# Substitutions in a minibinder against leucine-rich repeat-containing protein 51

The target was leucine-rich repeat-containing protein 51 from Osteoglossocephalai.

Target sequence: MYGPPVDLSFKNLSNVAGALAELPRSLLRPLTTNSKGKYLSCSLRLSNNSLTDLVGLQYTINHFFAQPSKLGWLDLSFNKITCIEPVLCKLKELRVLYLHGNSIWNLSEVDKLRELQHLHTITLHGNLIETSKGYRNYVLSVLPQLKKMDFSGVTRDERVMADIWRSHSTKKTPRSLSVSAE

Starting minibinder sequence: GSLTPAEFYDYVMSLKNEEERNILRDLFFYIMAEGDVDLASLRRLMAENVGKLSDEGVREFYRWLIRVAAEDPRFAGLDEFFLRLAEERAAAQ

The two are predicted to dock like this:
Amino acid sequence: MYGPPVDLSFKNLSNVAGALAELPRSLLRPLTTNSKGKYLSCSLRLSNNSLTDLVGLQYTINHFFAQPSKLGWLDLSFNKITCIEPVLCKLKELRVLYLHGNSIWNLSEVDKLRELQHLHTITLHGNLIETSKGYRNYVLSVLPQLKKMDFSGVTRDERVMADIWRSHSTKKTPRSLSVSAE
Amino acid sequence: GSLTPAEFYDYVMSLKNEEERNILRDLFFYIMAEGDVDLASLRRLMAENVGKLSDEGVREFYRWLIRVAAEDPRFAGLDEFFLRLAEERAAAQ
């Protein structure tokens, strides 16, 4: 359980560190803090800002959360993110990552998330990568632990096909190219 | 018809009323969260907040719940529960 999100959406942020000057939005379920004023939640919402990168993300998480290493839910949707940055791989307990509605154009950016062994849910729709041939199969093949993608559960048939696709790609084409089948 | 999660979330993010948007986003997050969901708490949150939703918001949330209840056994009957809340809301207006 991730708890109610520390909600910093719609704050006109151009960089993540700008969140340090903001108060989280009110929620249906109130946020609770420890004796040091840090949030007990393990959920961060930064949706609907103007973020282009994730510089300062770890510092911001360390600032707000009582248990930064346990952050399990991160919403970065509806920003201007173009790259999936390696800082996300430092969030070892991350289970849910929303990236929909950004400007990610290179499907191979998803490869960077391979290290997130607990990542069960991702959204990437509403980025340019969604129009790539084999978009869903590629993501599922790179992230075999996924249970849900783009708000849709991964079916058994889809998992089987993605595993087959991964086996053939590894043997024939070590690096994915734009000619990947859809 | 029913709504997909993506269609419902797009609707929610289009809302101008901040209170309604926040209610529906929080309910969406609670339902879509991986892990255990306390169904009694979810039903209570729905009952406490249905009166704050617009007629369109009630209708769109219900259309999404039809799919939720059909696809996830944890939420069997949740659409019927919410429909009853919506009927009670309409009668009170």

Every structure here, and every judgment of whether a substitution strengthened, weakened or preserved binding, came from computation rather than measurement.

## The second helix and the loop beyond it

The first trial made the substitution I23M in the binder's second helix, and predicted affinity fell. The original Ile23 had rested against the target's Leu28, one hydrophobic side chain against another. Methionine is also hydrophobic, but it is longer and more flexible, and may have fitted that leucine less snugly. The variant could not be placed reliably on the target, so the starting design remained the current lead.

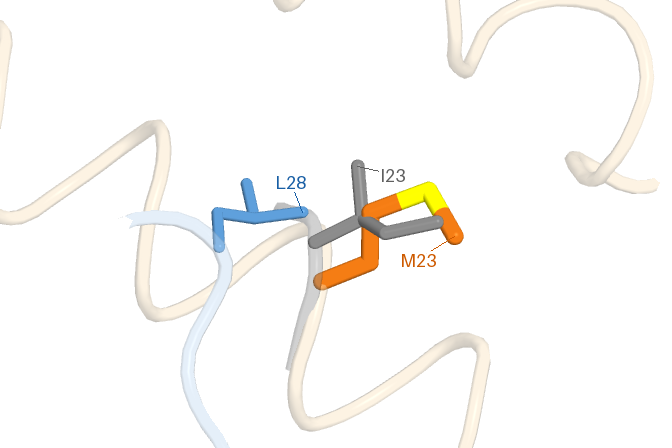
The I23M substitution beside the target's Leu28, with the old side chain in gray, the new one in orange and the target in blue. The close-ups each come from a single predicted structure, whose polar contacts are dashed; only those that persist from model to model count as bonds in the text.

With E34K, in the loop just past that helix, computed binding went down sharply. The binder's Glu34 had lain against the target's His120, whereas the lysine variant had no dependable binding position. Reversing the charge may have been unfavorable near the target's Lys147 and Lys148, although that was only an inference from the earlier structure.

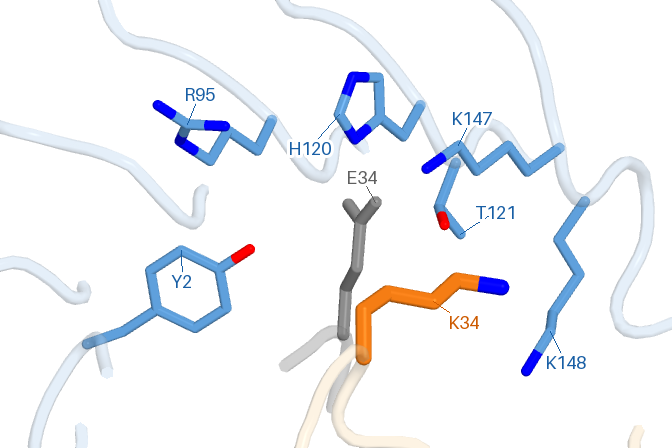
The E34K variant laid onto the earlier design's pose, with the target's Tyr2, Arg95, His120, Lys147 and Lys148.

Back on the helix, F29V was predicted to diminish binding greatly. The ring of the binder's Phe29 had sat against the target's Pro5 and Trp73. Where the valine variant would sit was uncertain, but so short a side chain probably could not cover the same nonpolar surface.

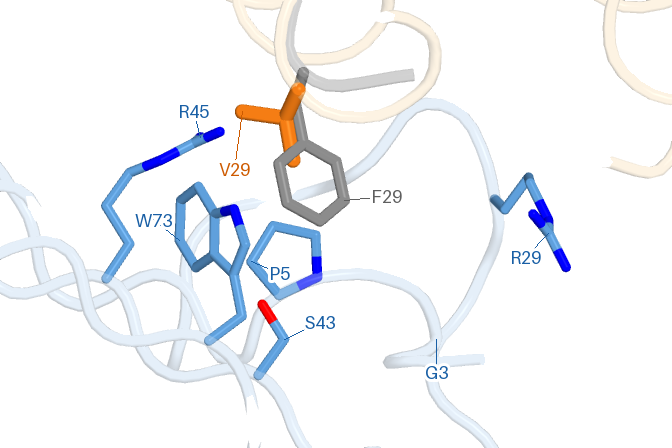
F29V among the target's Pro5, Ser43, Arg45 and Trp73.

One helical turn along came A33R, and predicted binding was reduced. The binder's Ala33 had only grazed the target's Tyr2. No trustworthy arrangement emerged for the variant, which left it a conjecture that a long, charged side chain suited this spot poorly.

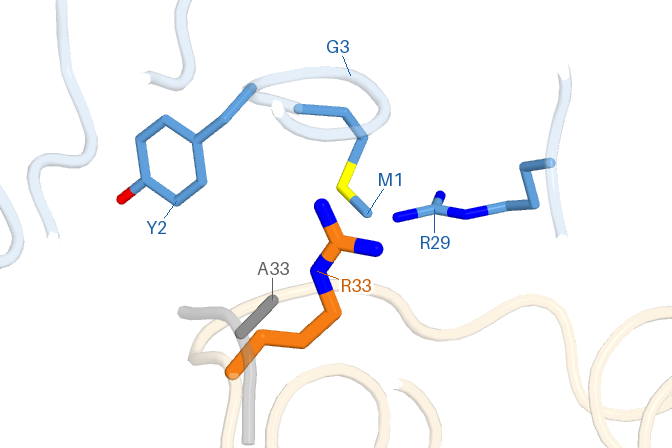
A33R near the target's Met1, Tyr2, Gly3 and Arg29.

The next trial made Y30H, and the modelled interface deteriorated. The binder's Tyr30 had leaned on the target's Arg29, a common pairing of an aromatic ring with a positive side chain. Histidine's smaller, less electron-rich ring may have been a poorer partner, though the variant's placement was too uncertain to show it.

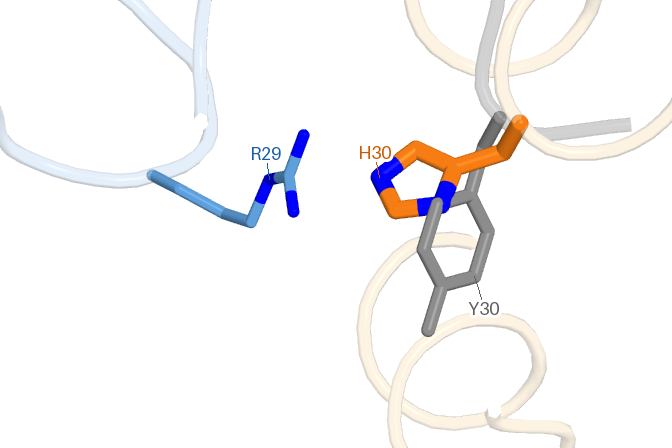
Y30H next to the target's Arg29.

With A33V, again made on the starting design, predicted affinity rose greatly. Where alanine had scarcely reached the target's Tyr2, the binder's Val33 nestled against both Tyr2 and Trp73. A compact hydrophobic side chain apparently filled a space beside these rings that alanine had left open and that arginine had not suited.

The neighbors adjusted too. The binder's Phe29 reached the target's Ser43, and its Glu34 left the target's His120 to hydrogen bond with the backbone of Tyr2. The binder's Asp26 gained contact with the target's Leu27 while giving up a salt bridge to Arg45, and its Met32 parted from the target's Phe151. A small addition had thus rearranged contacts well beyond its own site, and this variant became the current lead.

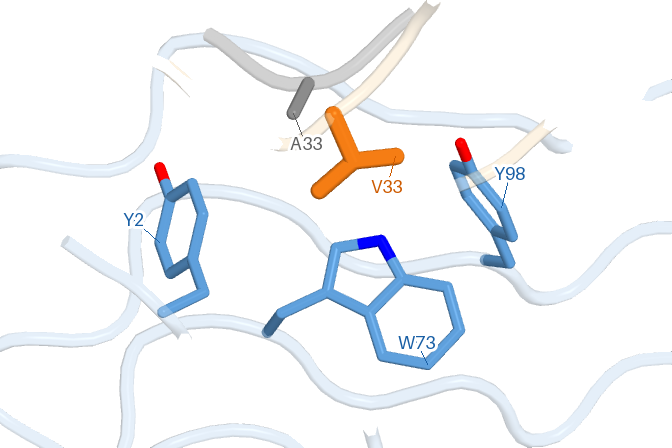
A33V with the target's Tyr2, Trp73 and Tyr98.

## The patch around the target's Pro5 and Trp73

With Val33 carried forward, the next substitution was F29Q, and computed binding went down. Like phenylalanine, the binder's Gln29 touched the target's Pro5 and Trp73, and it traded the contact with Ser43 for a hydrogen bond to the target's Arg29. However, the binder's Val33 lost the target's Trp73, and its Glu34 let go of the backbone of the target's Tyr2 and Gly3, returning to His120. The new hydrogen bond seemed poor compensation for the missing ring and the disturbed neighbors.

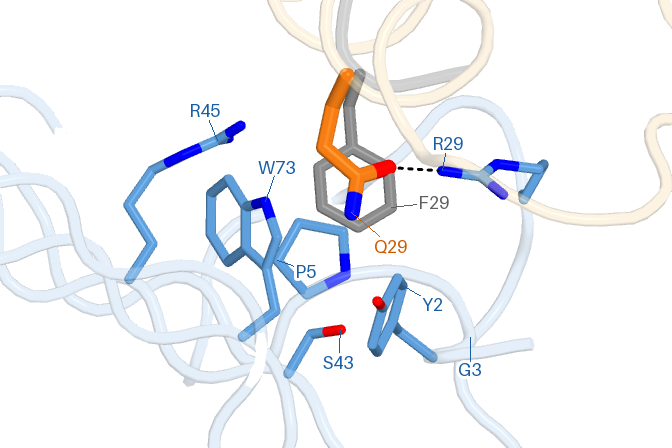
F29Q with the target's Tyr2, Gly3, Pro5, Arg29, Ser43 and Trp73.

At the same position, F29W made the modelled interface deteriorate severely. Tryptophan kept the target's Pro5 and Trp73, left Ser43, and spread onto Tyr2, Gly3 and Pro4. Meanwhile, the binder's Glu34 lost its hydrogen bonds to the backbone of Tyr2 and Gly3, and its Ile23 came away from the target's Leu28. The larger ring may have crowded the start of the target chain. Taken together, valine, glutamine and tryptophan suggested that this site favored a nonpolar ring of about phenylalanine's size.

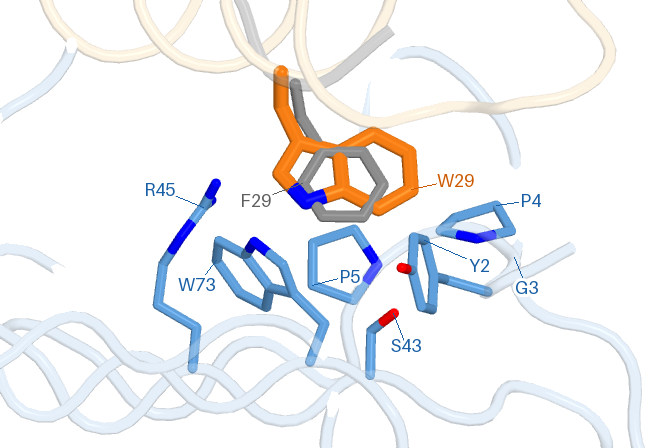
F29W with the target's Tyr2, Gly3, Pro4, Pro5 and Trp73.

## The target's Leu28 loop and the surface around Arg45

For D26S, predicted binding was greatly reduced. In the current lead, the binder's Asp26 lay against the target's Leu27 and Leu28 and formed a hydrogen bond with the backbone of Leu28. Serine still touched Leu28 but lost the rest, presumably because it was too short. The binder's Glu34 also lost its hydrogen bond to the target's Tyr2.

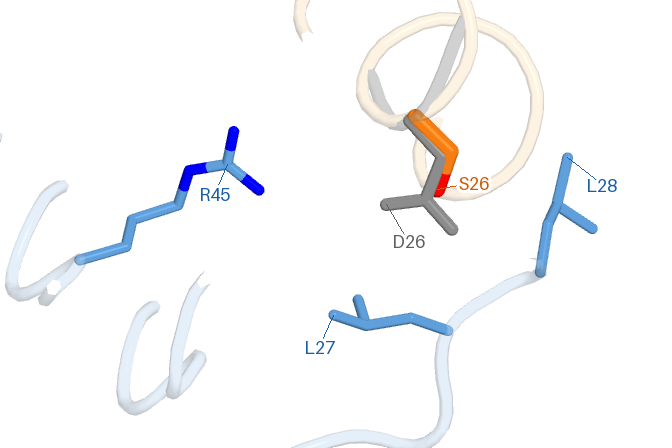
D26S beside the target's Leu27, Leu28 and Arg45.

A longer side chain came with D26Q, and predicted affinity fell steeply. Yet glutamine preserved the contacts with the target's Leu27 and Leu28, backbone hydrogen bond included. Elsewhere, the binder's Glu34 again lost its bond to the target's Tyr2, while the binder's Arg25 gained one to the target's Ser47 and moved away from the target's own Arg25. These contacts did not readily explain so large a drop. Serine and glutamine both lack aspartate's negative charge, which may have mattered near the target's Arg29 and Arg45 even without a direct salt bridge.

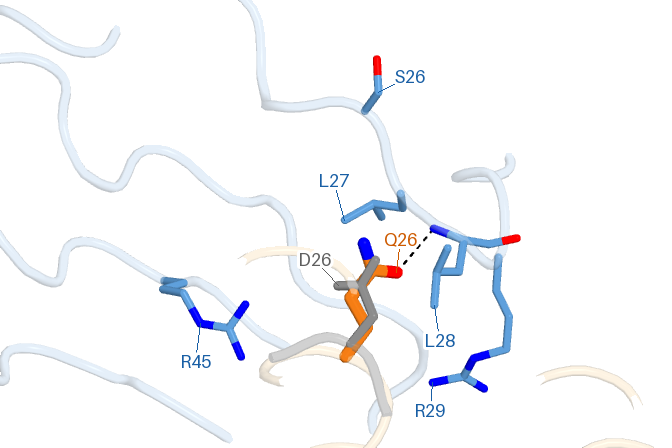
D26Q with the target's Ser26, Leu27, Leu28, Arg29 and Arg45.

The charge was reversed in D26K, which was predicted to diminish binding sharply. The variant yielded no reliable complex, so the fate of aspartate's contacts with the loop could not be read. Repulsion from the target's arginines was plausible, and a preference for negative charge fitted all three substitutions at this position.

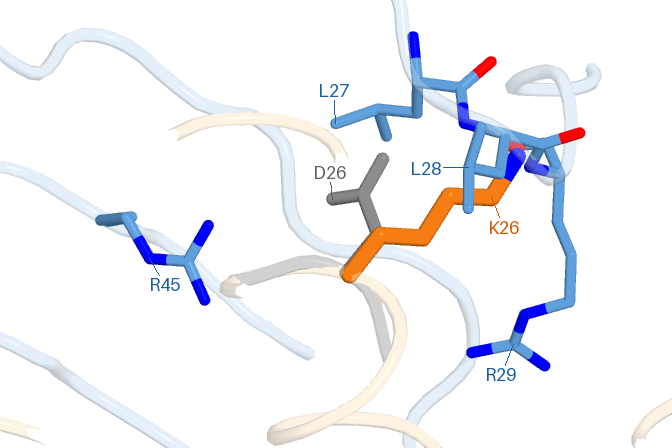
The D26K variant laid onto the earlier design's pose, with the target's Leu27, Leu28, Arg29 and Arg45.

Next door, R25Y sent computed binding down by a wide margin. The binder's Arg25 had formed a salt bridge with the target's Asp7 and a hydrogen bond with Ser9, despite lying close to the target's positive Arg25 and Arg45. Tyrosine gave up those bonds, settling against the target's Arg45 and hydrogen bonding to Asp75.

In addition, the binder's Tyr9 gained a hydrogen bond to the target's Ser77, its Arg21 came near the target's Arg25, and its Glu34 lost the bond to the target's Tyr2. The arginine's pairing with Asp7 and Ser9 was probably worth more than any relief from the like charges around it.

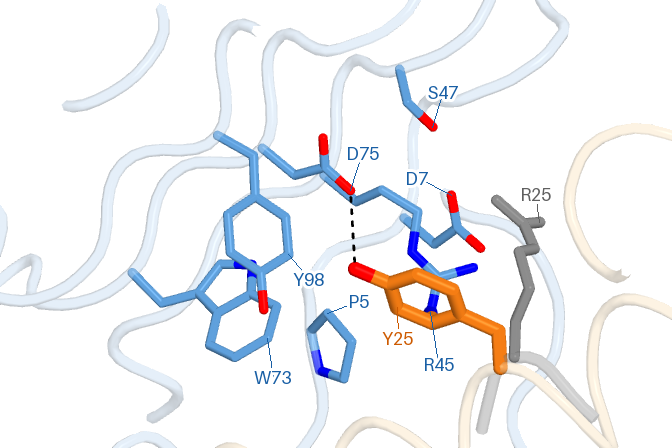
R25Y among the target's Asp7, Arg45, Ser47, Trp73 and Asp75.

## The flanks at the target's Arg29 and Phe151

The following trial made Y30W, and predicted binding was essentially unchanged. Tryptophan lay along the target's Arg29 as tyrosine had, and the binder's Arg25 drew away from the target's Arg25 without evident benefit. Set beside the histidine result, this suggested that either of the larger, electron-rich rings could serve. The current lead kept Tyr30.

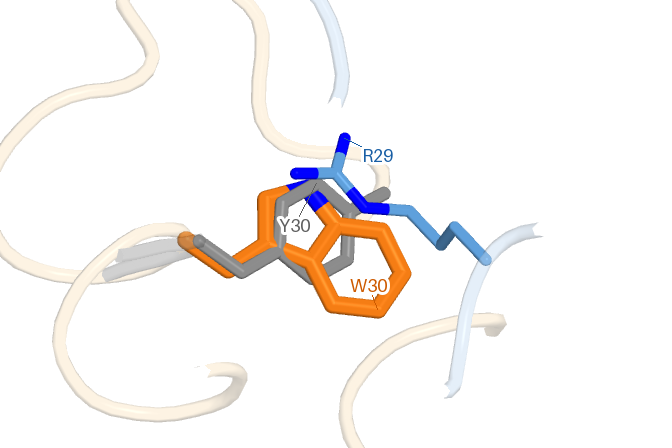
Y30W alongside the target's Arg29.

Over on the first helix, A6R was predicted to boost binding. The binder's Ala6 had touched the target's Phe151, whereas Arg6 reached to His125 and formed a salt bridge with the target's Glu130. The gain probably came from a side chain long enough to reach an opposite charge. The same exchange of alanine for arginine had fared poorly at position 33, a reminder of how much the surroundings matter. A6R joined A33V in the current lead.

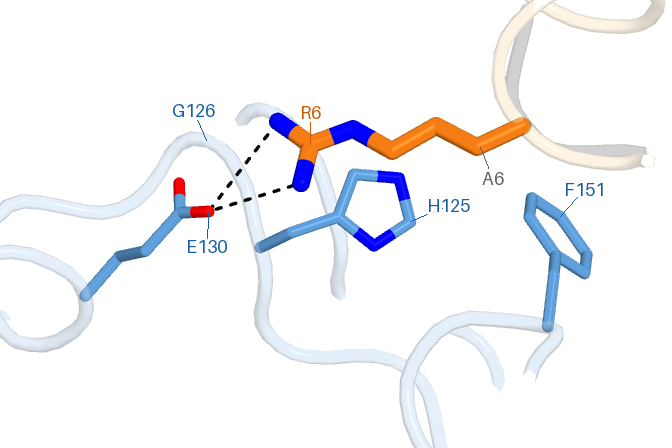
A6R with the target's His125, Gly126, Glu130 and Phe151.

On that background came L27E, in the second helix, and predicted affinity fell sharply. The binder's Leu27 had made a hydrophobic contact with the target's Leu28. Glutamate stayed in touch with that leucine and added a salt bridge to the target's Arg29, while the binder's Asp26 regained its bridge to the target's Arg45.

But the binder as a whole shifted. Its Ile23 left the target's Leu28, and its Arg25 lost the hydrogen bond to the target's Ser9 while moving away from the target's Arg25. The added salt bridges apparently could not make up for the altered seating and the poorer nonpolar cover over Leu28, and the substitution was not kept.

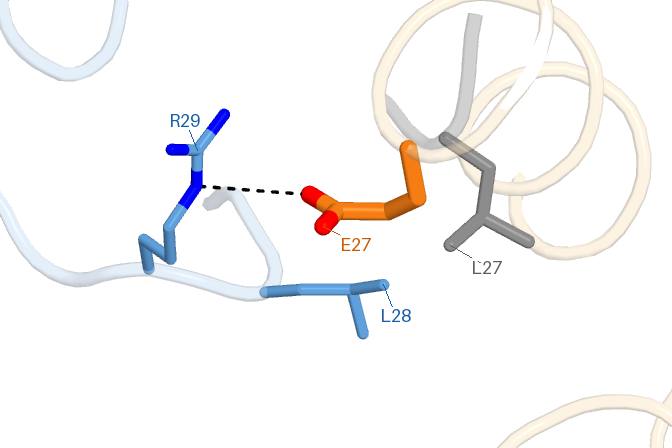
L27E beside the target's Leu28 and Arg29.

## The interface as a whole

The best design overall carried A6R/A33V. Its predicted binding was greatly improved over the start, and its interface was modelled with confidence.

Final minibinder sequence: GSLTPREFYDYVMSLKNEEERNILRDLFFYIMVEGDVDLASLRRLMAENVGKLSDEGVREFYRWLIRVAAEDPRFAGLDEFFLRLAEERAAAQ

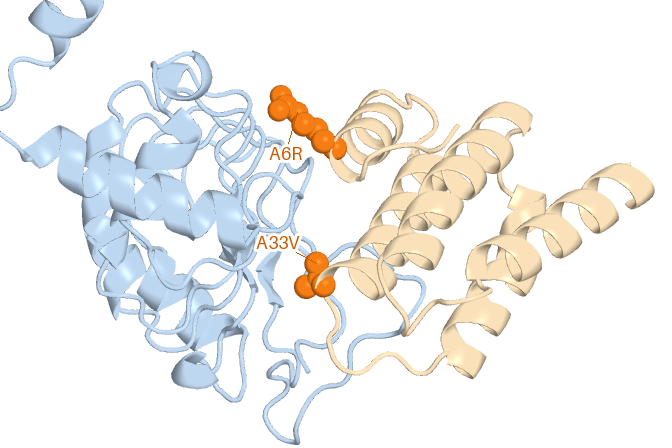
The whole final complex, with the target in pale blue, the binder in pale orange and the side chains changed by A6R/A33V as orange spheres.

Several binder contacts were never tested by substitution, so their importance remained open. The binder's Pro5, Tyr9 and Phe28 gathered around the target's Phe151, and its Met13 and Arg21 met the target's Phe10. Its Glu18 paired with the target's Arg25, and its Leu45 touched the target's Leu28 and Arg29.

So what did this target want from a binder? The predictions favored closely fitted hydrophobic side chains along the second helix: valine at 33 against the target's Tyr2 and Trp73, phenylalanine at 29 against Pro5 and Trp73, and isoleucine at 23 with leucine at 27 around Leu28. At 30, either tyrosine or tryptophan suited the target's Arg29.

They also favored particular charges: arginine at 6 for the target's Glu130, arginine at 25 for Asp7 and Ser9, aspartate at 26 at the backbone of Leu28, and glutamate at 34, which in the final model met the target's Arg29 and the backbone of Met1, Tyr2 and Gly3.

The changes to avoid, according to the predictions, were methionine at 23, histidine at 30, arginine at 33, a smaller, bulkier or polar side chain at 29, and loss or reversal of the charges at 25, 26 and 34. They also disfavored trading the leucine at 27 for an acidic side chain, even one that gained a salt bridge.